The target was a glycosyl hydrolase family 92 domain-containing protein.

Target sequence: MGAFLFFSVLGLFPVAGQNVYLINPSLVKEISIQHPVTGKRATVRCVNFDPAYREVYIQSARVNGEPWTRSWIGHEFFTEGWTLELTLGREESDWGKAPGDRPPSWTSS

Starting minibinder, 69 residues: NLEEELDRAEAFAYALLRSLASANIAQGMRGGSIRVRFAIDDDPEDDVDVELTFVRDDDRTTFRMRRLN

A model of the two together, with the target as the first chain:
């Protein structure tokens, strides 16, 4: 309950037991947080942010200016102060849906 | 009405800051800073840009909010 609002607004949901945050649309146009130890600032920024929330599907993403196709990101986002840019649109996309773009599996084979 | 929009943004920003203080990434933080840009409508001149800071001292946390624009 307490931390849910922060992760919901940020759009990064932690997966218990893994170095994984699931990427969802941020609820604000831009949000950043400064890491207390490193001083680095992690940022989520939205392109095509719609205050009426009609454009809520991720079309593409960039991390530190480079294309990012994975639907997840590691804790390094916070500790190293990365910038995640999400381009939003009105319709569902294929972004993050390829098998190689899904979060790591728990299961060993 | 700017005053009403700022009041809403301020209330939300404090809730957001309290939520961060509860998150495991904030465990052990003595203080922190969040910057948030809220879009109110399609006009970017109406955006509300705020800085939120907290200081944690033993069993007390002090929260502050400052409008940036």
């Amino acid at each position: 309950m307490g931390a849910f609002l922060f992760f919901s607004v940020l759009g990064l949901f932690p997966v218990a037991g893994q170095n994984v945050y699931l990427i969802n649309p941020s609820l604000v146009k831009e949000i950043s947080i400064q890491h207390p130890v490193t001083g680095k600032r992690a940022t989520v920024r939205c392109v095509n942010f719609d205050p009426a929330y009609r454009e809520v599907y991720i079309q593409s993403a960039r991390v530190n200016g480079e294309p990012w196709t994975r639907s997840w990101i590691g804790h390094e986002f916070f500790t190293e102060g990365w910038t995640l840019e999400l381009t939003l649109g009105r319709e569902e996309s294929d972004w993050g849906k390829a098998p190689g773009d899904r979060p790591p599996s728990w299961t060993s084979s | 009405n700017l005053e009403e929009e700022l009041d809403r943004a301020e209330a939300f920003a404090y809730a957001l800051l309290r939520s961060l203080a509860s998150a495991n990434i904030a465990q052990g933080m003595r203080g922190g800073s969040i910057r948030v840009r809220f879009a109110i409508d399609d006009d970017p001149e109406d955006d509300v840009d705020v800085e939120l800071t907290f200081v944690r001292d033993d069993d007390r946390t002090t929260f502050r909010m400052r409008r940036l624009n």

Nothing was measured at the bench; all structures and effects on binding are a model's predictions.

Round 1 tested Val36→Ile in the binder's first strand, and the variant ranked about the same as the starting design. Both side chains lay against target Val28 and Ile31. The extra carbon found no new partner, suggesting that either β-branched hydrophobic residue suited this spot. The baseline kept Val36.

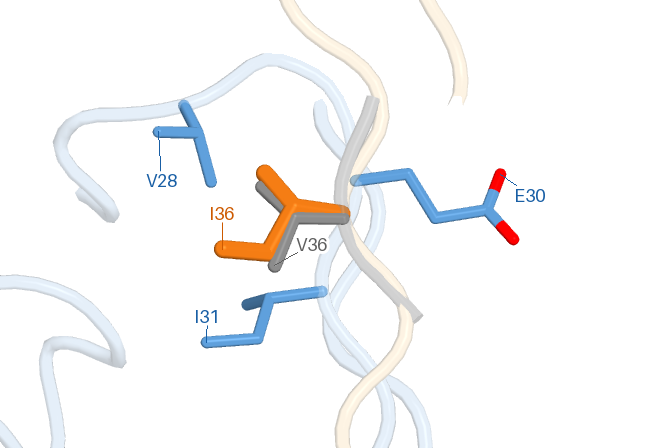
Val36→Ile beside target Val28, Glu30 and Ile31, with the old side chain in gray, the new one in orange and target residues in blue. Throughout, dashed lines are the polar contacts of just the one model drawn; only those that persist from model to model count as bonds in the text.

In round 2, the binder loop substitution Asp47→Glu was predicted to impair binding. Aspartate had formed a salt bridge with target Lys29, which glutamate kept while also resting against that lysine. Two salt bridges appeared elsewhere, but binder Val36 lost contact with target Ile31. The longer side chain may have disturbed the fit of the strand, and it was not retained.

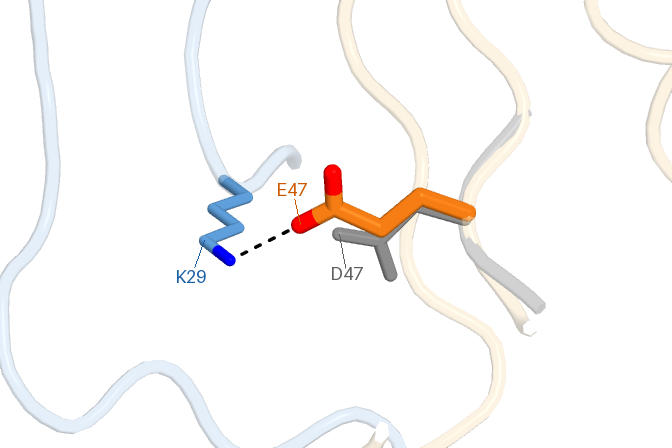
Asp47→Glu shown with target Lys29.

Ser19→Leu, in the binder's first helix, left the ranking essentially unchanged in round 3. Serine had hydrogen-bonded to the backbone of target Gly2, Ala3, Leu5 and Phe6 and had touched the last two. Leucine kept only the contact with Leu5. Either those bonds contributed little or nonpolar packing offset their loss. Ser19 stayed.

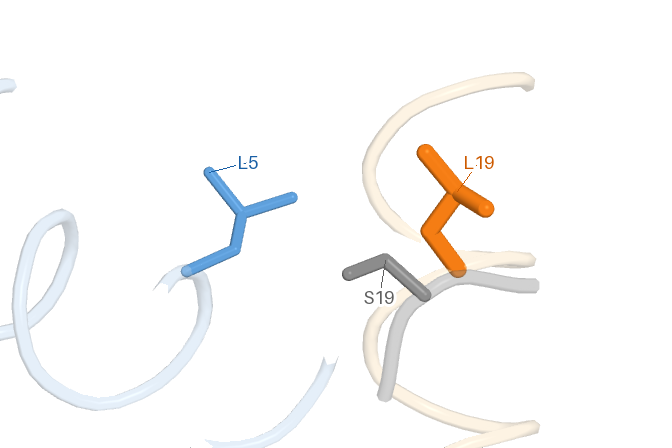
Ser19→Leu near target Leu5, with the old binder overlaid on the new pose.

Round 4 put Ile34→Asp into the binder's first strand, and the design ranked far worse. Isoleucine had sat against target Ile31, whereas the aspartate variant could not be placed reliably on the target. A charge at a hydrophobic contact, on a residue poorly suited to strands, was a plausible cause. The substitution was dropped.

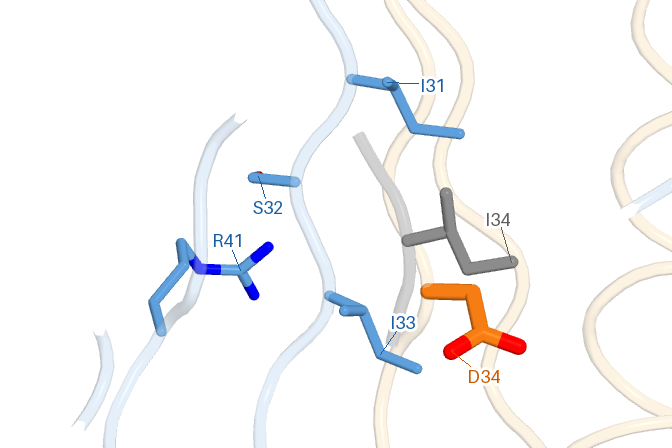
Ile34→Asp overlaid on the earlier pose, with target Ile31, Ser32, Ile33 and Arg41.

With Asp47→Ser in round 5, the binder ranked worse. The short, neutral serine lost the salt bridge to target Lys29 and made no lasting contact of its own, although binder Arg37 gained a salt bridge to target Glu30. Together with round 2, this suggested that both charge and length mattered at this loop position, and Asp47 remained.

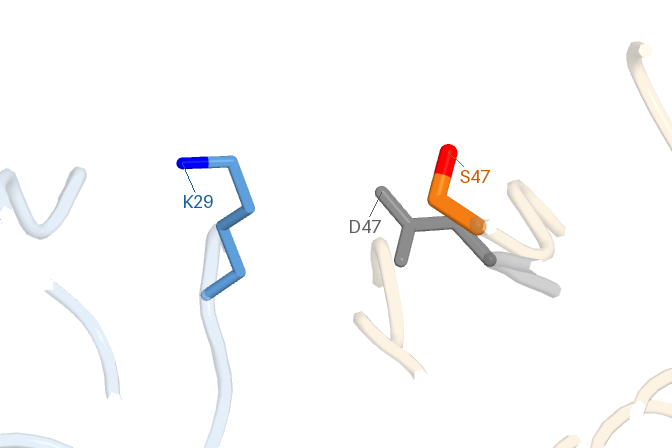
Asp47→Ser shown with target Lys29.

Round 6 tried Ser19→Asp in the binder helix, with no appreciable change in predicted binding. Aspartate preserved the hydrogen bonds to the backbone of target Leu5 and Phe6 and the packing against Leu5, but gave up the bonds to Gly2 and Ala3. Since serine, leucine and aspartate ranked alike, the position appeared tolerant. The baseline was unchanged.

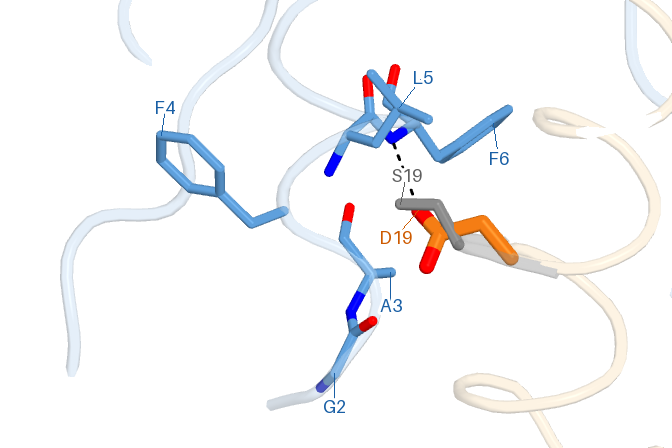
Ser19→Asp beside the target stretch from Gly2 to Phe6.

Round 7 combined Gln27→Leu/Ser33→Ile, in the binder's first helix and first strand respectively, and the pair was predicted to improve binding. Gln27 had lacked a consistent partner, while leucine reached target Phe7 and Phe78. At binder position 33, isoleucine kept the backbone hydrogen bond to target Gln34 and traded serine's bond to target Arg41 for packing against Gln34. Both substitutions added nonpolar contact, so neither could be credited alone. The double variant became the baseline.

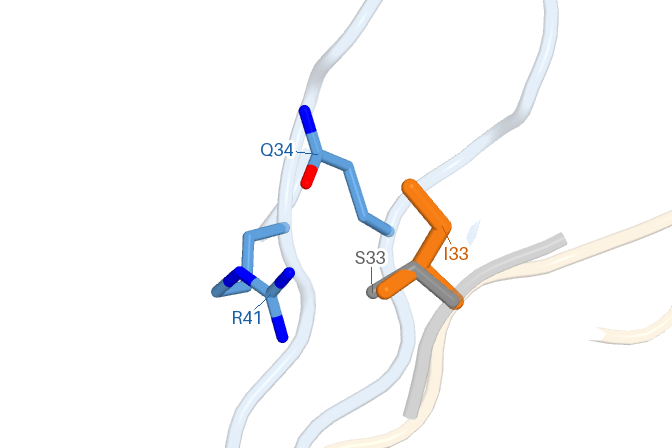
Ser33→Ile with target Gln34 and Arg41.

Leu27→Met followed at the same helix position in round 8 and ranked better. Where leucine had touched target Phe7 and Phe78, methionine lay against Ala3, Phe6 and Phe7. Its flexible, unbranched chain probably fitted the start of the target helix more closely, even though binder Leu16 and Ser19 lost some contacts. Met27 was carried forward.

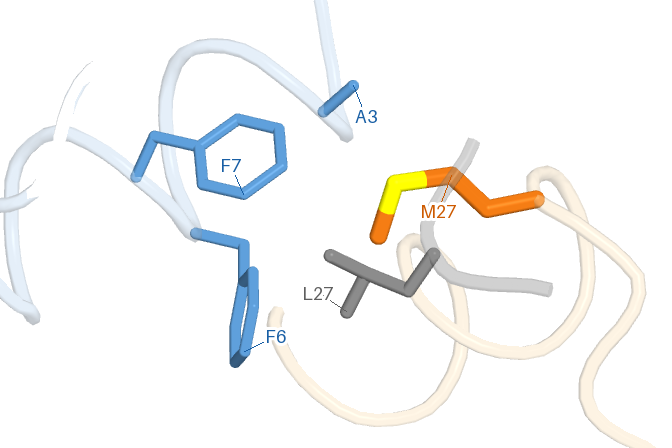
Leu27→Met with target Ala3, Phe6 and Phe7, the old binder superimposed on the new pose.

In round 9, Ala23→Asn in the binder helix was predicted to impair binding severely. Contact at this position moved from target Gly2 to Ala3, and binder Ile33 stopped packing against target Gln34. The amide may have entered a tight space without a hydrogen bond in return, but these small changes did not account for so large a drop. Asparagine was not adopted.

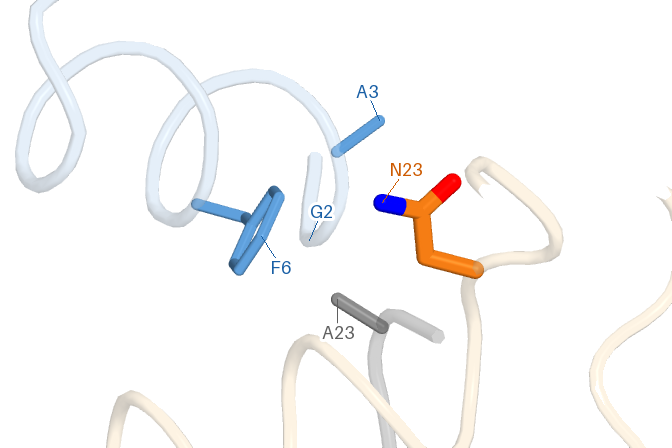
Ala23→Asn near target Gly2, Ala3 and Phe6.

The binder strand substitution Ile34→Phe ranked far worse in round 10. In this baseline the isoleucine rested on target Ile33; with phenylalanine, no dependable bound arrangement emerged. Hydrophobicity alone was apparently insufficient, perhaps because the ring was too bulky for the space beside the target strand. Ile34 was kept.

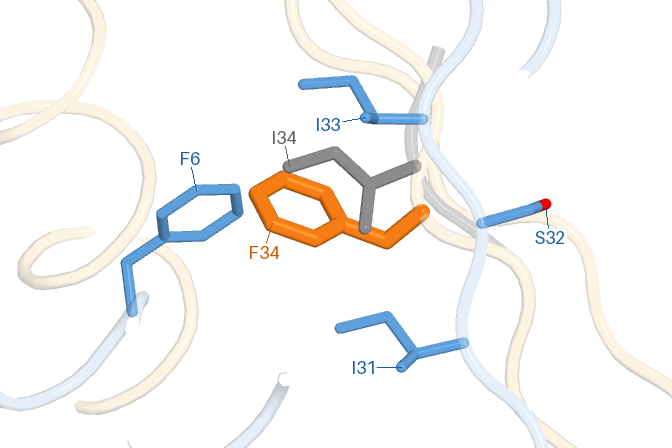
Ile34→Phe superimposed on the earlier pose, with target Phe6, Ile31, Ser32 and Ile33.

Round 11 lengthened a binder loop residue with Asp41→Glu, which ranked worse. Either acid only grazed target Pro51, and binder Ser19 and Ala23 gained contacts near the start of the target chain. The contacts offered no explanation for the decline, and the baseline stood.

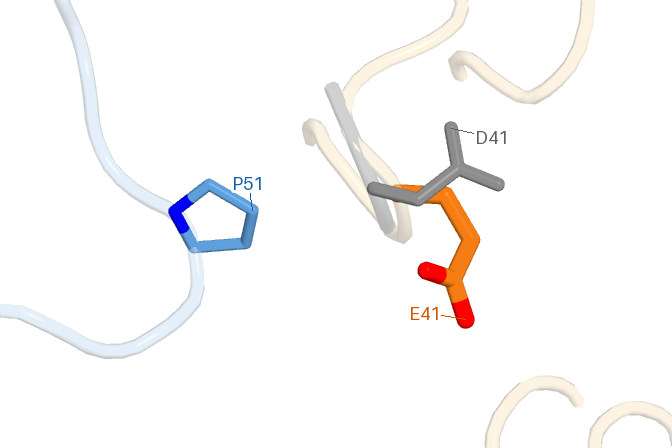
Asp41→Glu next to target Pro51.

For Leu20→Glu in the binder helix, round 12 predicted a large impairment of binding. Leucine had nestled against target Leu5, Phe6 and Val9, a hydrophobic helix face. Glutamate held no stable contact and the binder shifted, bringing its Phe12 and Leu16 onto that face while its Arg37 lost packing against target Glu30. The patch probably could not accommodate a carboxylate, which is costly to remove from water. The variant was discarded.

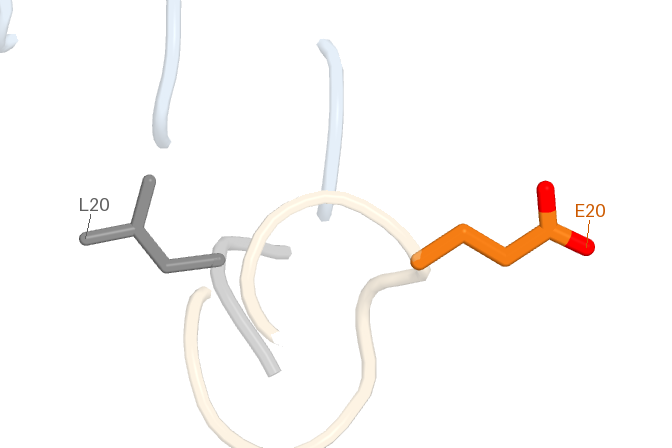
Leu20→Glu with the old binder overlaid on the new pose and no target residue near enough to draw.

Round 13 placed the opposite charge there, Leu20→Arg, and the design ranked worse. Arginine also failed to hold target Leu5, Phe6 and Val9, and the pose moved, with binder Met27 now reaching target Ile33 and Phe78. The penalty was smaller than for glutamate, but the two results pointed to a need for a nonpolar side chain. Leu20 stayed in the baseline.

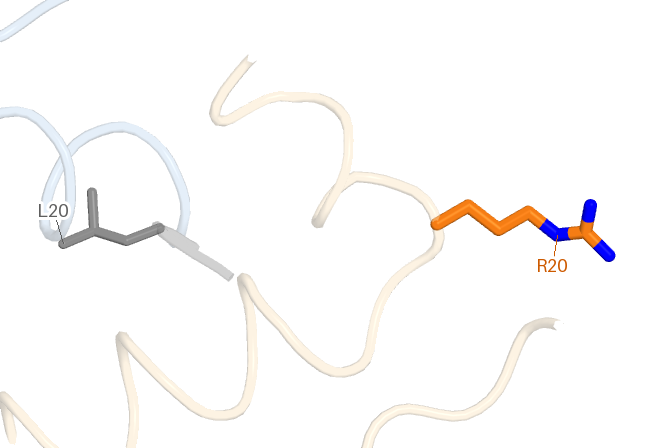
Leu20→Arg with the old binder superimposed on the new pose and no target residue within drawing range.

Ala39→Leu, in the loop after the binder's first strand, ranked far worse in round 14. Alanine had fitted against target Lys29 and Phe49; leucine touched Phe49 and Pro51 instead. The binder moved, and its Arg35 lost packing against target Arg41, as did its Arg37 against target Lys29 and Glu30. The larger side chain seemed to lever the strand out of position, and alanine was retained.

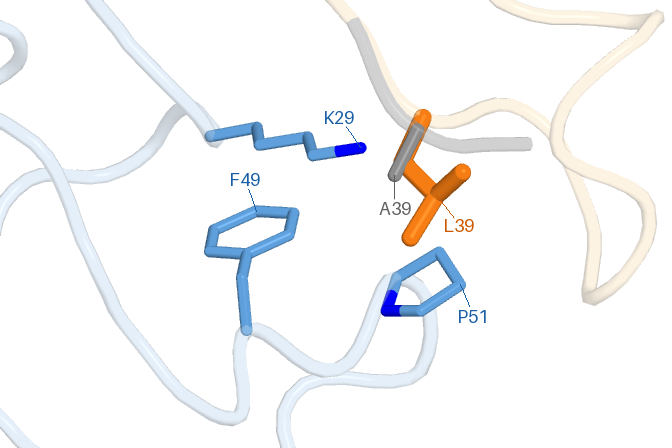
Ala39→Leu among target Lys29, Phe49 and Pro51.

In round 15, Ile34→Leu in the binder strand was predicted to impair binding. Leucine touched both target Ile31 and Ile33, where isoleucine had touched only Ile33, so lost contact was not the explanation. With aspartate and phenylalanine having fared worse still, the position appeared to prefer a medium-sized aliphatic residue, ideally with the β-branching that favors strands. The baseline again kept Ile34.

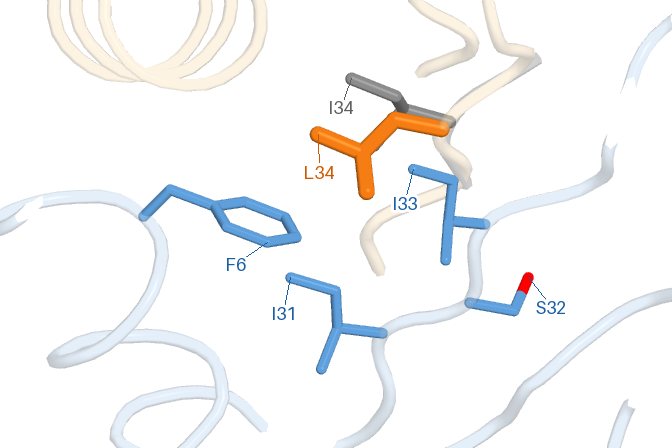
Ile34→Leu with target Phe6, Ile31, Ser32 and Ile33.

Round 16 made the neighboring strand substitution Arg35→Leu, and the binder ranked far worse. Arginine had lain against target Arg41 despite their like charges, with its backbone bonded to target Ser32. Leucine kept both contacts and removed the apparent repulsion, while binder Ile33 lost its packing against target Gln34. The contacts did not explain a penalty of this size. Arg35 remained.

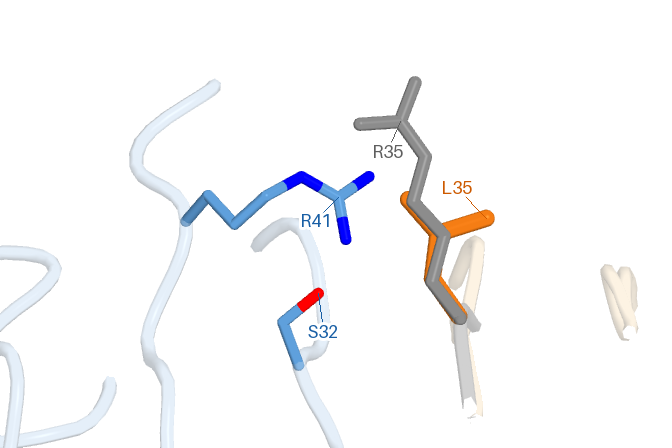
Arg35→Leu beside target Ser32 and Arg41.

The binder strand and loop pair Arg35→Phe/Pro44→Arg was predicted to impair binding greatly in round 17. Phenylalanine maintained the backbone bond to target Ser32 but no longer met target Arg41. Pro44 had only brushed target Lys29, its replacement found no regular partner, and the pose shifted. Round 16 made position 35 a suspect, though losing proline's rigidity could also have contributed. Neither substitution was kept.

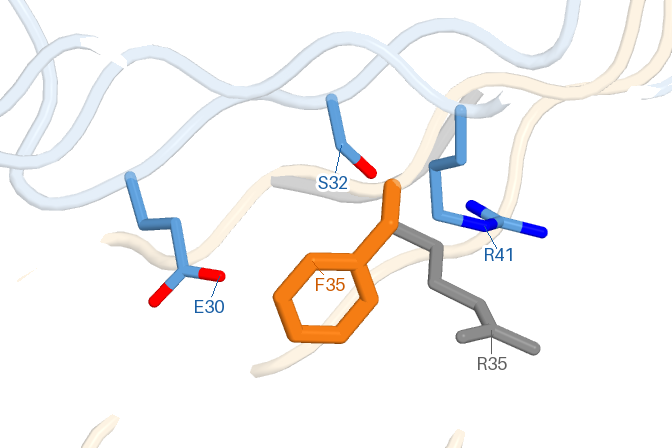
Arg35→Phe with target Glu30, Ser32 and Arg41.

Round 18 introduced Asn24→Leu in the binder helix, and the design ranked better. Asparagine had scarcely reached target Phe6 and Ile33, whereas leucine packed against both, although binder Ile34 lost its own contact with target Ile33. Replacing a polar amide probably filled a hydrophobic gap between the target's helix and strand. Leu24 joined the baseline.

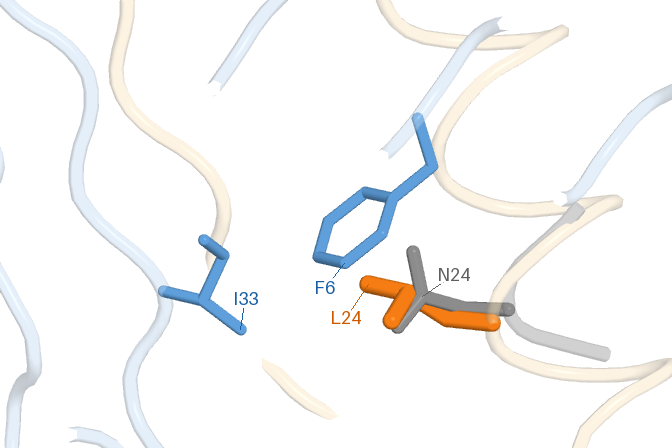
Asn24→Leu beside target Phe6 and Ile33.

In round 19, Ala23→Asp in the same helix was predicted to improve binding. Alanine had touched only target Gly2; aspartate lay against Ala3 and Phe6 and hydrogen-bonded to the backbone of Leu5 and Phe6. It probably capped the start of the target helix, where free backbone NH groups and a partial positive charge suit a carboxylate. Neutral asparagine had made no such bonds, though it was tested before Leu24 was present. Binder Asp47 lost packing against target Lys29 but kept its salt bridge. Asp23 was carried forward.

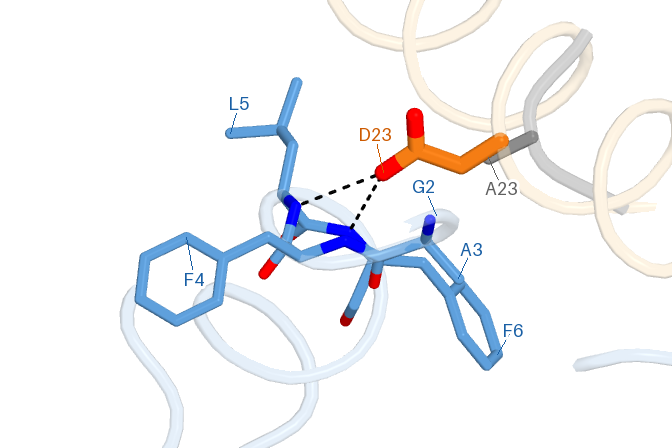
Ala23→Asp beside the target stretch from Gly2 to Phe6.

The best design overall carried Ala23→Asp/Asn24→Leu/Gln27→Met/Ser33→Ile. It ranked far better than the start, and its interface was predicted with confidence.

Final sequence: NLEEELDRAEAFAYALLRSLASDLIAMGMRGGIIRVRFAIDDDPEDDVDVELTFVRDDDRTTFRMRRLN

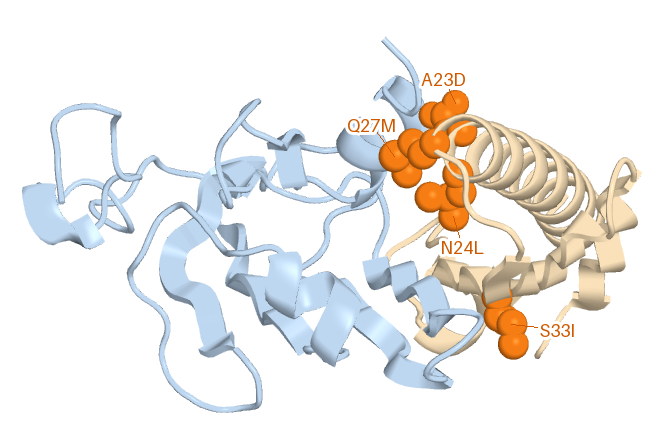
The final complex, with the target in pale blue, the binder in pale orange and side chains that differ from the start as orange spheres.

The predictions favored a binder that covered the target's N-terminal helix with a helix of its own and paired a strand with target residues 29 to 34. On the binder helix, they favored nonpolar side chains around target Phe6: Leu20 also reaching Leu5 and Val9, Leu24 reaching Ile33, and a flexible Met27 reaching Ala3 and Phe7. Binder position 23 did best with an aspartate bonded to the target backbone, while position 19 tolerated varied chemistry.

Along the binder strand, Ile33, Arg35 and Arg37 supplied backbone hydrogen bonds, and Phe38 covered target Val28. The preferred binder side chains were isoleucine at 34, arginine at 35, valine or isoleucine at 36, a small alanine at 39, and aspartate at 47 to pair with target Lys29. Predicted binding suffered from either charge at binder position 20, asparagine at 23, an acid, a ring or even leucine at 34, added bulk at 39, glutamate at 41 or 47, serine at 47, and a hydrophobic replacement for Arg35, however unfavorable its like-charged neighbor looked.